Interviewer: The binder covers a largely helical surface of an SDR family oxidoreductase from Streptomyces. Here are the two starting sequences.
Target: MSMLITGAGGGIGRAVVELAVERGYSVIAHDLKPESLADLRGVETITGDLTSKDHLGLLGRRVADEPLEAVVASHGIAGAVALADVDERRSRAILAINASTVPALFEAVREPLTRSHGTYVAVSSQASLRAERENAVYCASKWAVTGWVRAMAAGQAEGPTVRALCPGRTETPLFVAATEAIAAAQGQTVEAYNKDIYDLIPLRRFATTRETASLALYLATQPRGAAPTVVANSGGEVPF
Starting binder: KLKLKYEIKIPEDDPDYEFLKSFPWAVKALLEIEDEELALALVEELKEFFEYFYRAIGIDPDEVLDFEIVPED

Backbone model:
């Protein structure tokens, strides 16, 4: 069983790699930069820019003959900024990296996934289901991801299974950077901001990367009829 | 300042209703951007994603959602 995981150097992606290796999957770990993957053990690594058509071509050729049973697309960049600081270049980068790459990667890996009756899991966000202030472009990018997944899943039954994971607040480096930026935009310390967030979450805590990764791996490995198309683990903050 | 007016045209008990609501929420978030021209450009891009996705599954986007961007009262 072979699995491709993008954003594998990130918090959720790394946890998915670790869990998949623990369960005996053959893992191909992908990220933009080699240093992000340097301490992953027992996996093949590939690095490059998913917004590059040439790189997607190389990645597609690398997996073309794989018994590719799942892809977990967990790549992305943070977008939280003060509303006055939103600019077009940054906004376009967020949309390209978080949203446009998801269907593009799917097309690059569709054939081996189809051959294996495999699953494509896009890691979206609870932000795709309920927008957050100071995170507008990120929310839009994740809405596009979840929307694409829903459109693919609602089509005819041919091709790979496509699912979205919509994580709530999970303690990843991306999440920490986003909360630091939001707290600064609001004139709060990170500690004060996090305390206010806990009050919004019925569970009263952030998810761990392992909790979120376990759900991603579940979605990646269930037969088409055995799991929902869109799943959130928001600790109850978003009722999905 | 700009605001979104919208009408969701599928029944509330449709399993897709709650997800369809998330599109207006994403548009509202974009309209919070202070640079109004940028906000409208990004809303247009998100609308293109919305329309592409619904048309890909054989649904006319105008049959599931109407929306309009208007000046704030």
What does that surface offer?

Designer: Mostly small, greasy ground: Ala136, Val137, Ala140, Ala144, Gly147 and Ala151, with Trp143 standing among them. Around it lie charged residues, including Arg92, Arg130, Arg133 and Arg150, and a loop edge at Val86 and Asp87. The binder lays two helices across it. Everything I describe, structures and outcomes alike, is what a structure prediction model expects, not a measurement, and real binding may differ.

Interviewer: The first candidate carries A26G and F53A, one edit on each helix. Is it worse at binding than the baseline?

Designer: Yes, it is predicted to be worse, so the baseline stays. Ala26 sits only loosely near Ala131 and Ala140, while Phe53 covers Gly147 and Ala151. The model finds no clear placement for the variant, so there are no new contacts to read. Both edits remove side-chain bulk, which may weaken the grip, but the pair can't be separated.

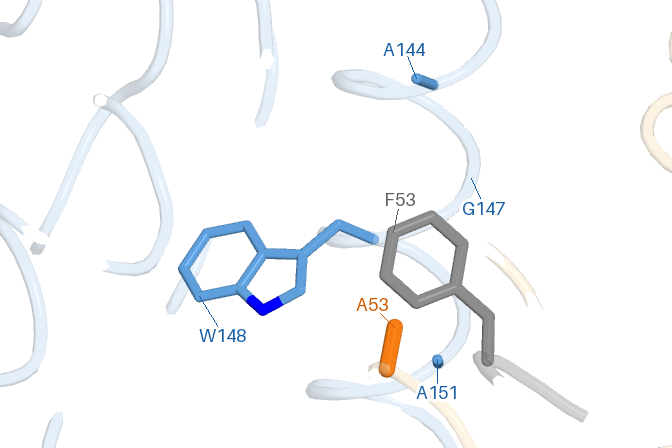
F53A in close-up, with the old side chain gray, the new one orange and target residues Ala144, Gly147, Trp148 and Ala151 blue. In every panel, a dashed line is a polar contact in that particular model; the text follows the consensus of the predictions, so the two can differ.

Interviewer: Next come L30K on the first helix and E45W on the second. I was wondering whether you might tell me if they make this a weaker binder of the target.

Designer: A much weaker one, by prediction, and the baseline is kept. Leu30 rests on Ala136, Val137 and Ala140, and Glu45 forms a salt bridge with Arg92 while touching Leu95. The variant again has no clear placement. My inference is that lysine puts a charge on greasy ground while tryptophan gives up the charge that pairs with Arg92.

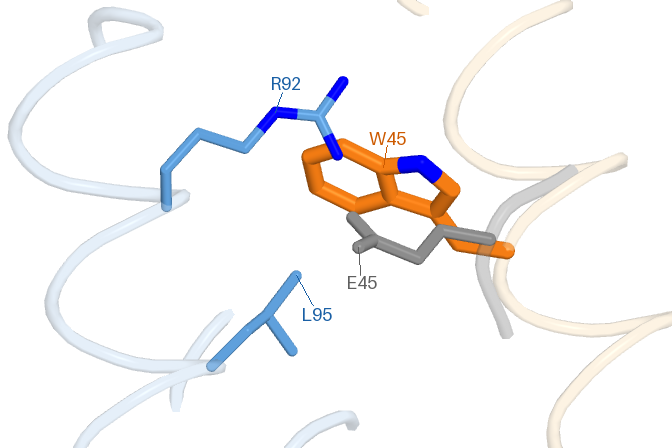
E45W laid onto the earlier design's pose, near target residues Arg92 and Leu95.

Interviewer: Comment on whether F50L with F53L, both on the second helix, favours or disfavours binding to the target.

Designer: The pair is predicted to disfavour it strongly, so neither edit is carried forward. In the baseline Phe50 lies against Trp143, and Phe53 against Gly147 and Ala151. The variant has no reliable pose to compare. Leucine is greasy but not aromatic, so lost stacking area is a plausible reason, though not one the contacts can confirm.

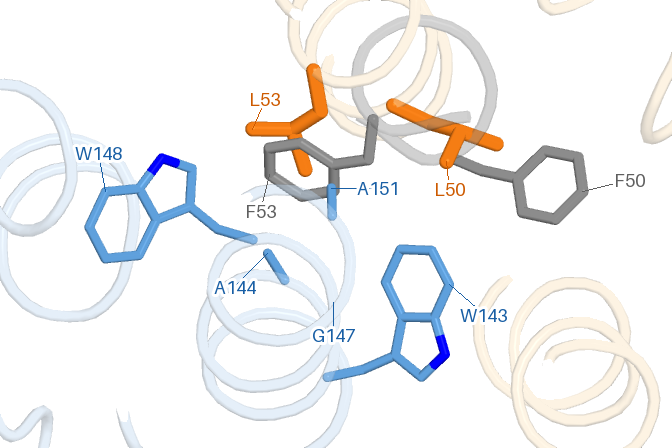
F50L and F53L in close-up, with target residues Trp143, Ala144, Gly147, Trp148 and Ala151.

Interviewer: Now W25Q and E32Q, both on the first helix. Is this variant worse at binding than the baseline?

Designer: No, it is predicted to be far better, and it becomes the new baseline. Trp25 sat against Arg130; Gln25 now meets Trp143. Glu32 had a salt bridge with Arg133; Gln32 instead uses its side chain to hydrogen-bond the backbone of Glu132, and keeps Leu83. The whole pose shifts: Phe19 trades Trp143 for Ala151 and Ala154, Ala26 reaches Ala140, and Asp16 loses its salt bridge with Arg150. A neutral side chain may simply sit more easily beside Glu132, but the two edits share the credit.

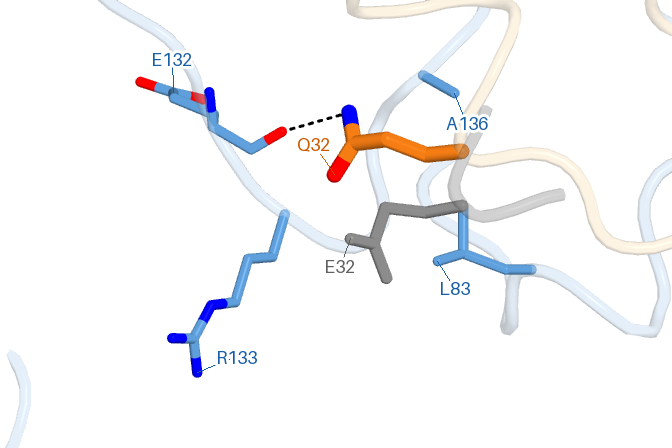
E32Q in close-up, with target residues Leu83, Glu132, Arg133 and Ala136.

Interviewer: Three edits follow: I33V in the loop between the helices, then E45D and F53Q on the second helix. I was wondering whether you might tell me if they make a weaker binder.

Designer: Yes, a weaker binder is predicted, and the baseline holds. Val33 keeps Val86 but loses Ala136, as a shorter side chain might. Asp45 still pairs with Arg92 and adds Leu95. Gln53 keeps Trp148, adds Gly147 and hydrogen-bonds the backbone of Ala144. With contacts gained as well as lost, the interface doesn't fully explain the result.

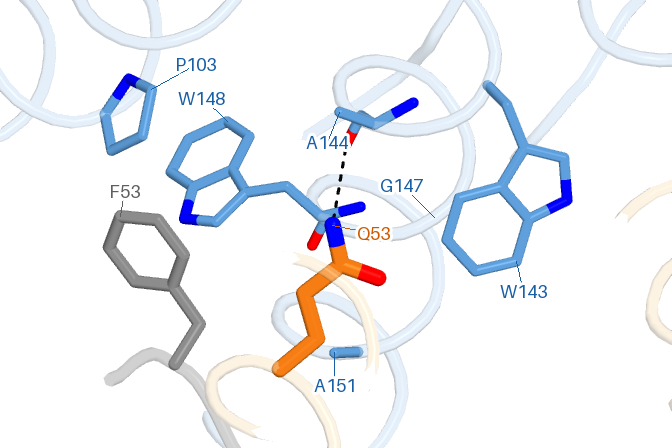
F53Q in close-up, with target residues Pro103, Trp143, Ala144, Gly147, Trp148 and Ala151.

Interviewer: Comment on whether Q32E, F50Y and Y52E together favour or disfavour binding to the target.

Designer: They are predicted to disfavour it, so the baseline is unchanged. Glu32 regains the salt bridge with Arg133 but gives up the hydrogen bond to the backbone of Glu132. Tyr50 moves from Ala144 to Trp143, and residue 52 has no steady target contact before or after. Negative charge near Glu132 may cost more than the salt bridge returns, though three edits changed at once.

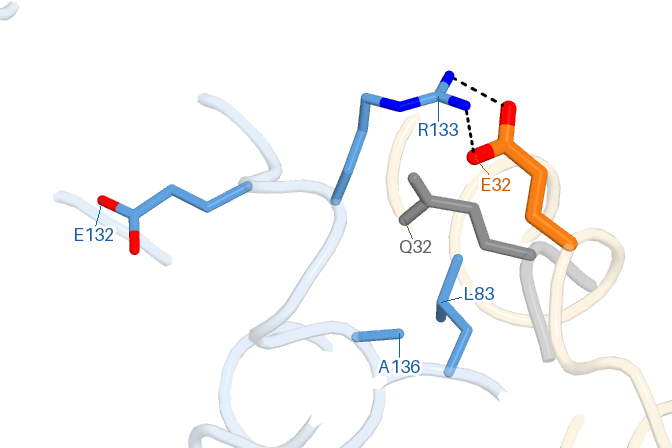
Q32E in close-up, with target residues Leu83, Glu132, Arg133 and Ala136.

Interviewer: The next candidate has A29K at the end of the first helix, with I33K and E34T in the loop after it. Is it worse at binding than the baseline?

Designer: Yes, far worse by prediction, and it is dropped. Ala29 nestles against Ala136 and Ala140, Ile33 against Val86 and Ala136, and Glu34 holds Leu83 through a backbone-to-backbone hydrogen bond. No clear pose emerges for the variant. Two long, charged lysines on small, greasy ground are the likely problem.

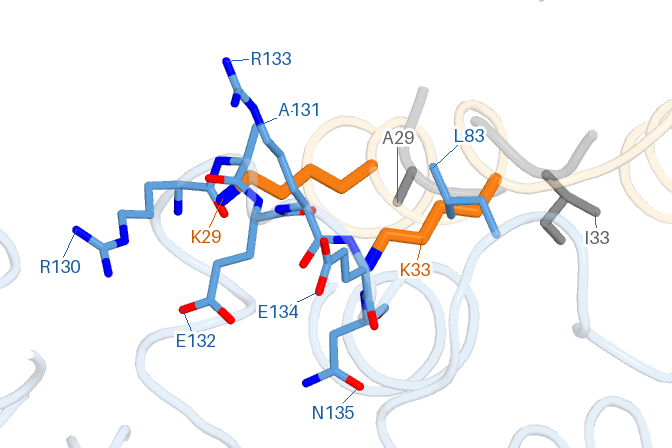
I33K and A29K laid onto the earlier design's pose, near target residues Leu83 and Arg130 through Asn135.

Interviewer: A29S returns to that helix end, joined by F53A and I57M on the second helix. I was wondering whether you might tell me if this is a weaker binder.

Designer: Not weaker; it is predicted to be better, and it is the new baseline. Ser29 keeps Ala140 and its side chain hydrogen-bonds the backbone of Ala136. Ala53 gives up Trp148, but Phe49 now covers that tryptophan. Met57 stays on Ala151, and Glu18 meets Arg150. Serine is small enough to fit and polar enough to bond, which may help, but no candidate isolates it.

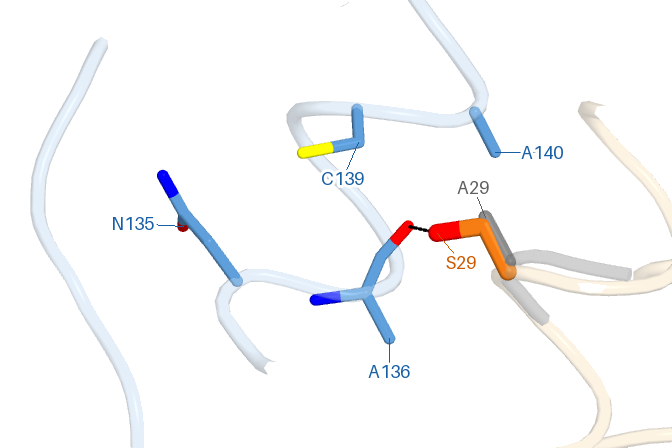
A29S in close-up, with target residues Asn135, Ala136, Cys139 and Ala140.

Interviewer: Comment on whether L20A, on the first helix, with I69V, on a strand near the binder's end, favours or disfavours binding.

Designer: It is predicted to disfavour binding, so the baseline stays. Neither residue touches the target in either version; the one listed loss is Ile33's contact with Ala136. Both edits trim greasy side chains, so the binder's own packing may suffer, but the contacts can't show that.

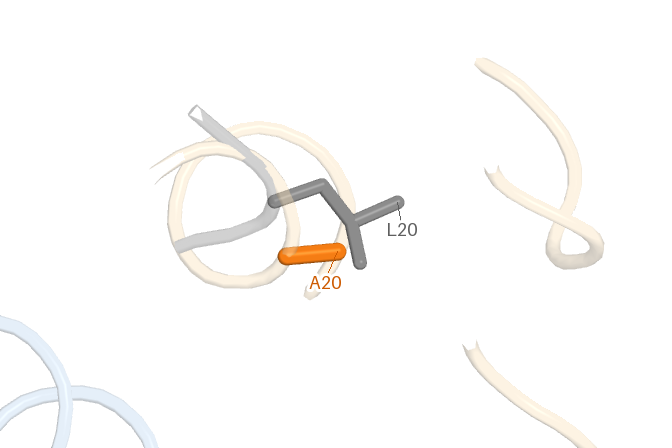
L20A in close-up, with no target residue close enough to be drawn.

Interviewer: L20A appears again, now with I10V in an early loop and A26G on the first helix. Is the variant worse at binding than the baseline?

Designer: Yes, worse by prediction, and not kept. Ala26 rests on Ala140, whereas Gly26 only grazes Ala140 and Trp143. Ser29 also loses Ala140, though Glu18 gains a salt bridge with Arg150. Glycine has no side chain to fill the space, a likely part of the cost, but positions 10 and 20 changed too.

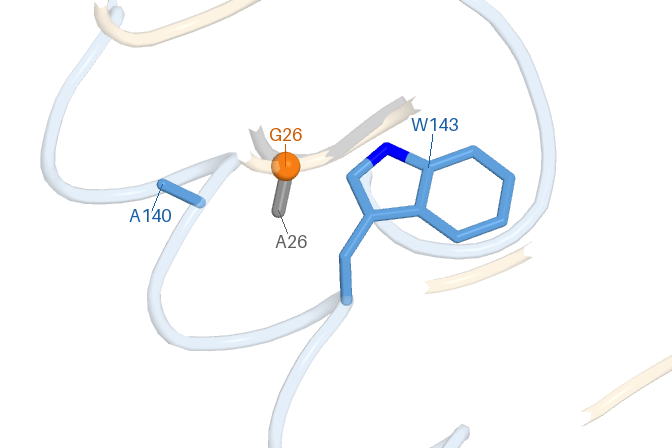
A26G in close-up, with target residues Ala140 and Trp143.

Interviewer: Now two conservative swaps: K47R on the second helix and E63D in a later loop. I was wondering whether you might tell me if they make a weaker binder.

Designer: Yes, a weaker binder is predicted, and the baseline stands. Each edit preserves the charge, neither position meets the target, and no interface contact changes. Nothing here explains the drop.

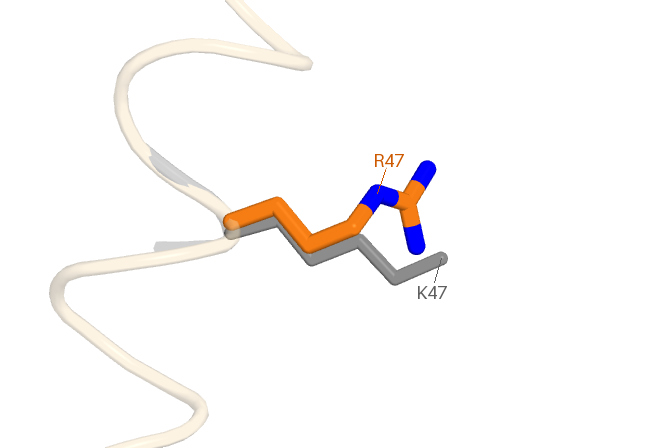
K47R in close-up, with no target residue close enough to be drawn.

Interviewer: Comment on whether P24V with A26G, close together on the first helix, favours or disfavours binding to the target.

Designer: The pair is predicted to disfavour it strongly, so the baseline remains. Residue 24 never meets the target. Gly26 loses Ala140 and sits only loosely by Ala131, while on the other helix Leu42 lets go of Leu95 and Phe50 of Ala144. The missing side chain at 26 may contribute, but P24V can't be excluded.

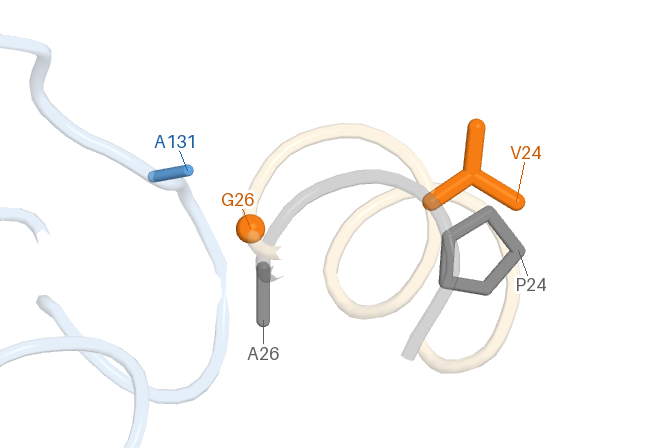
A26G and P24V, with the old binder laid onto the new pose, near target residue Ala131.

Interviewer: A26G is paired with I10V this time. Is that variant worse at binding than the baseline?

Designer: Yes, far worse by prediction, and it goes no further. Residue 10 has no target contact, while Gly26 again swaps a firm hold on Ala140 for faint contact with Ala140 and Trp143. That fits a need for some bulk at 26, without proving it.

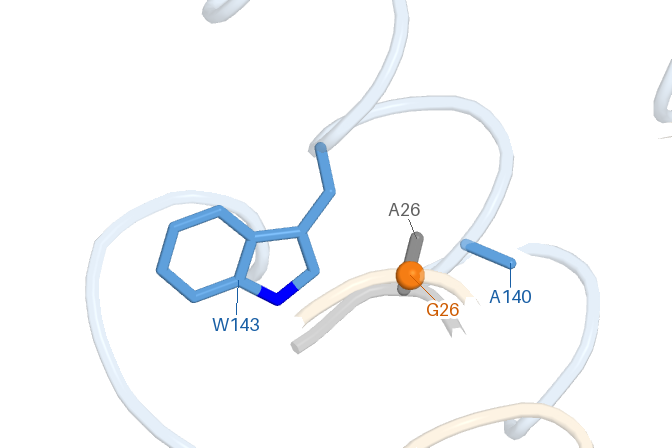
A26G in close-up, with target residues Ala140 and Trp143.

Interviewer: And A26G with Y52K, on the second helix? I was wondering whether you might tell me if that is a weaker binder.

Designer: A much weaker one is predicted, and the baseline is kept. Tyr52 now hydrogen-bonds Glu107 and lies on Trp148; Lys52 does neither. Gly26 loses Ala140, Ser29 its hydrogen bond to the backbone of Ala136, and Ile33 its contact with Ala136. Losing the aromatic ring over Trp148 probably hurts, but the edits share the blame.

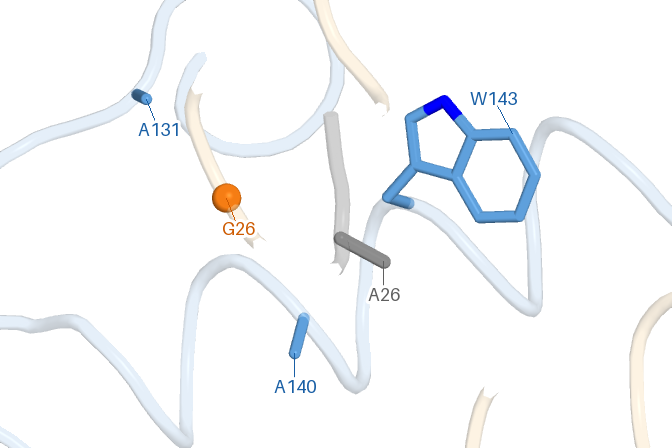
A26G in close-up, with target residues Ala131, Ala140 and Trp143.

Interviewer: Comment on whether Q25H, on the first helix, with L38V, at the start of the second, favours or disfavours binding.

Designer: It is predicted to disfavour binding, so the baseline is untouched. His25 still meets Trp143. Val38 keeps Glu88 but loses Val86 and Asp87, while Glu34 gains a backbone-to-backbone hydrogen bond with Leu83. Valine's shorter reach is the likelier cause, though not an isolated one.

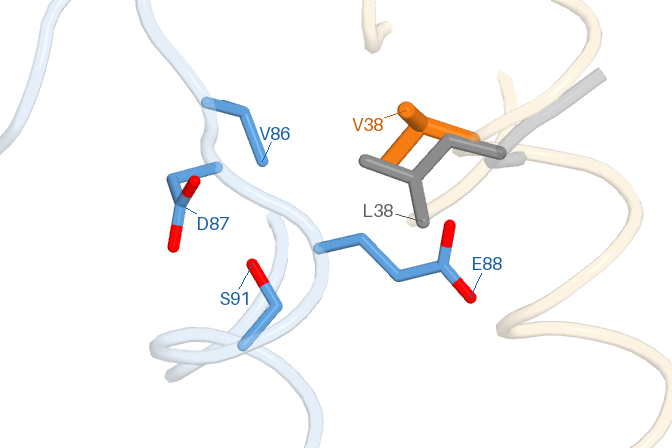
L38V in close-up, with target residues Val86, Asp87, Glu88 and Ser91.

Interviewer: So which design stands as the best overall?

Designer: The one with W25Q, E32Q, A29S, F53A and I57M, predicted to be a far better binder than the start.
Final binder: KLKLKYEIKIPEDDPDYEFLKSFPQAVKSLLQIEDEELALALVEELKEFFEYAYRAMGIDPDEVLDFEIVPED

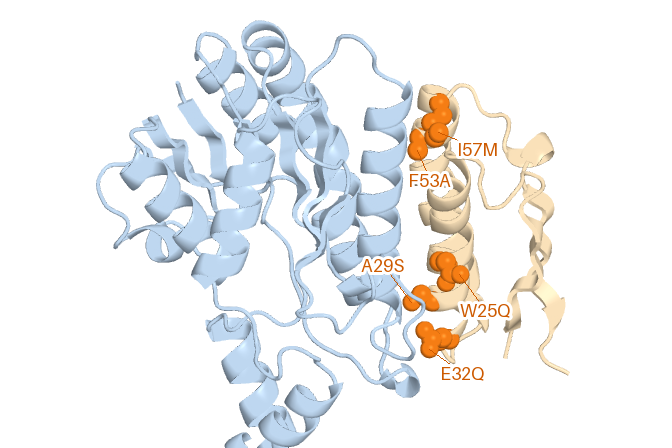
The whole final complex, target pale blue and binder pale orange, with the side chains that differ from the start as orange spheres.

Interviewer: What does this target want from a binder?

Designer: The predictions favor small side chains where the first helix meets Ala136 and Ala140: alanine at 26, since every candidate with glycine there loses, always in company, and serine at 29, where lysine loses. They favor neutral glutamine at 32, beside Glu132, and at 25, against Trp143. Greasy residues suit 30, 33 and 38, facing Val137, Val86 and their neighbours; lysine at 30 or 33, and valine at 33 or 38, appear only in losing candidates.

On the second helix, keep glutamate at 45 for Arg92, and aromatics at 50 and 52, near Ala144 and Trp148. Position 53 is less clear: alanine sits in the best design but also in a losing one, while leucine and glutamine only lose. Avoid charge on the alanine-rich ground, and don't assume that residues away from the target are free to change: swaps there also lose, for reasons the contacts don't reveal. Most edits came in groups, so treat these as leanings rather than rules.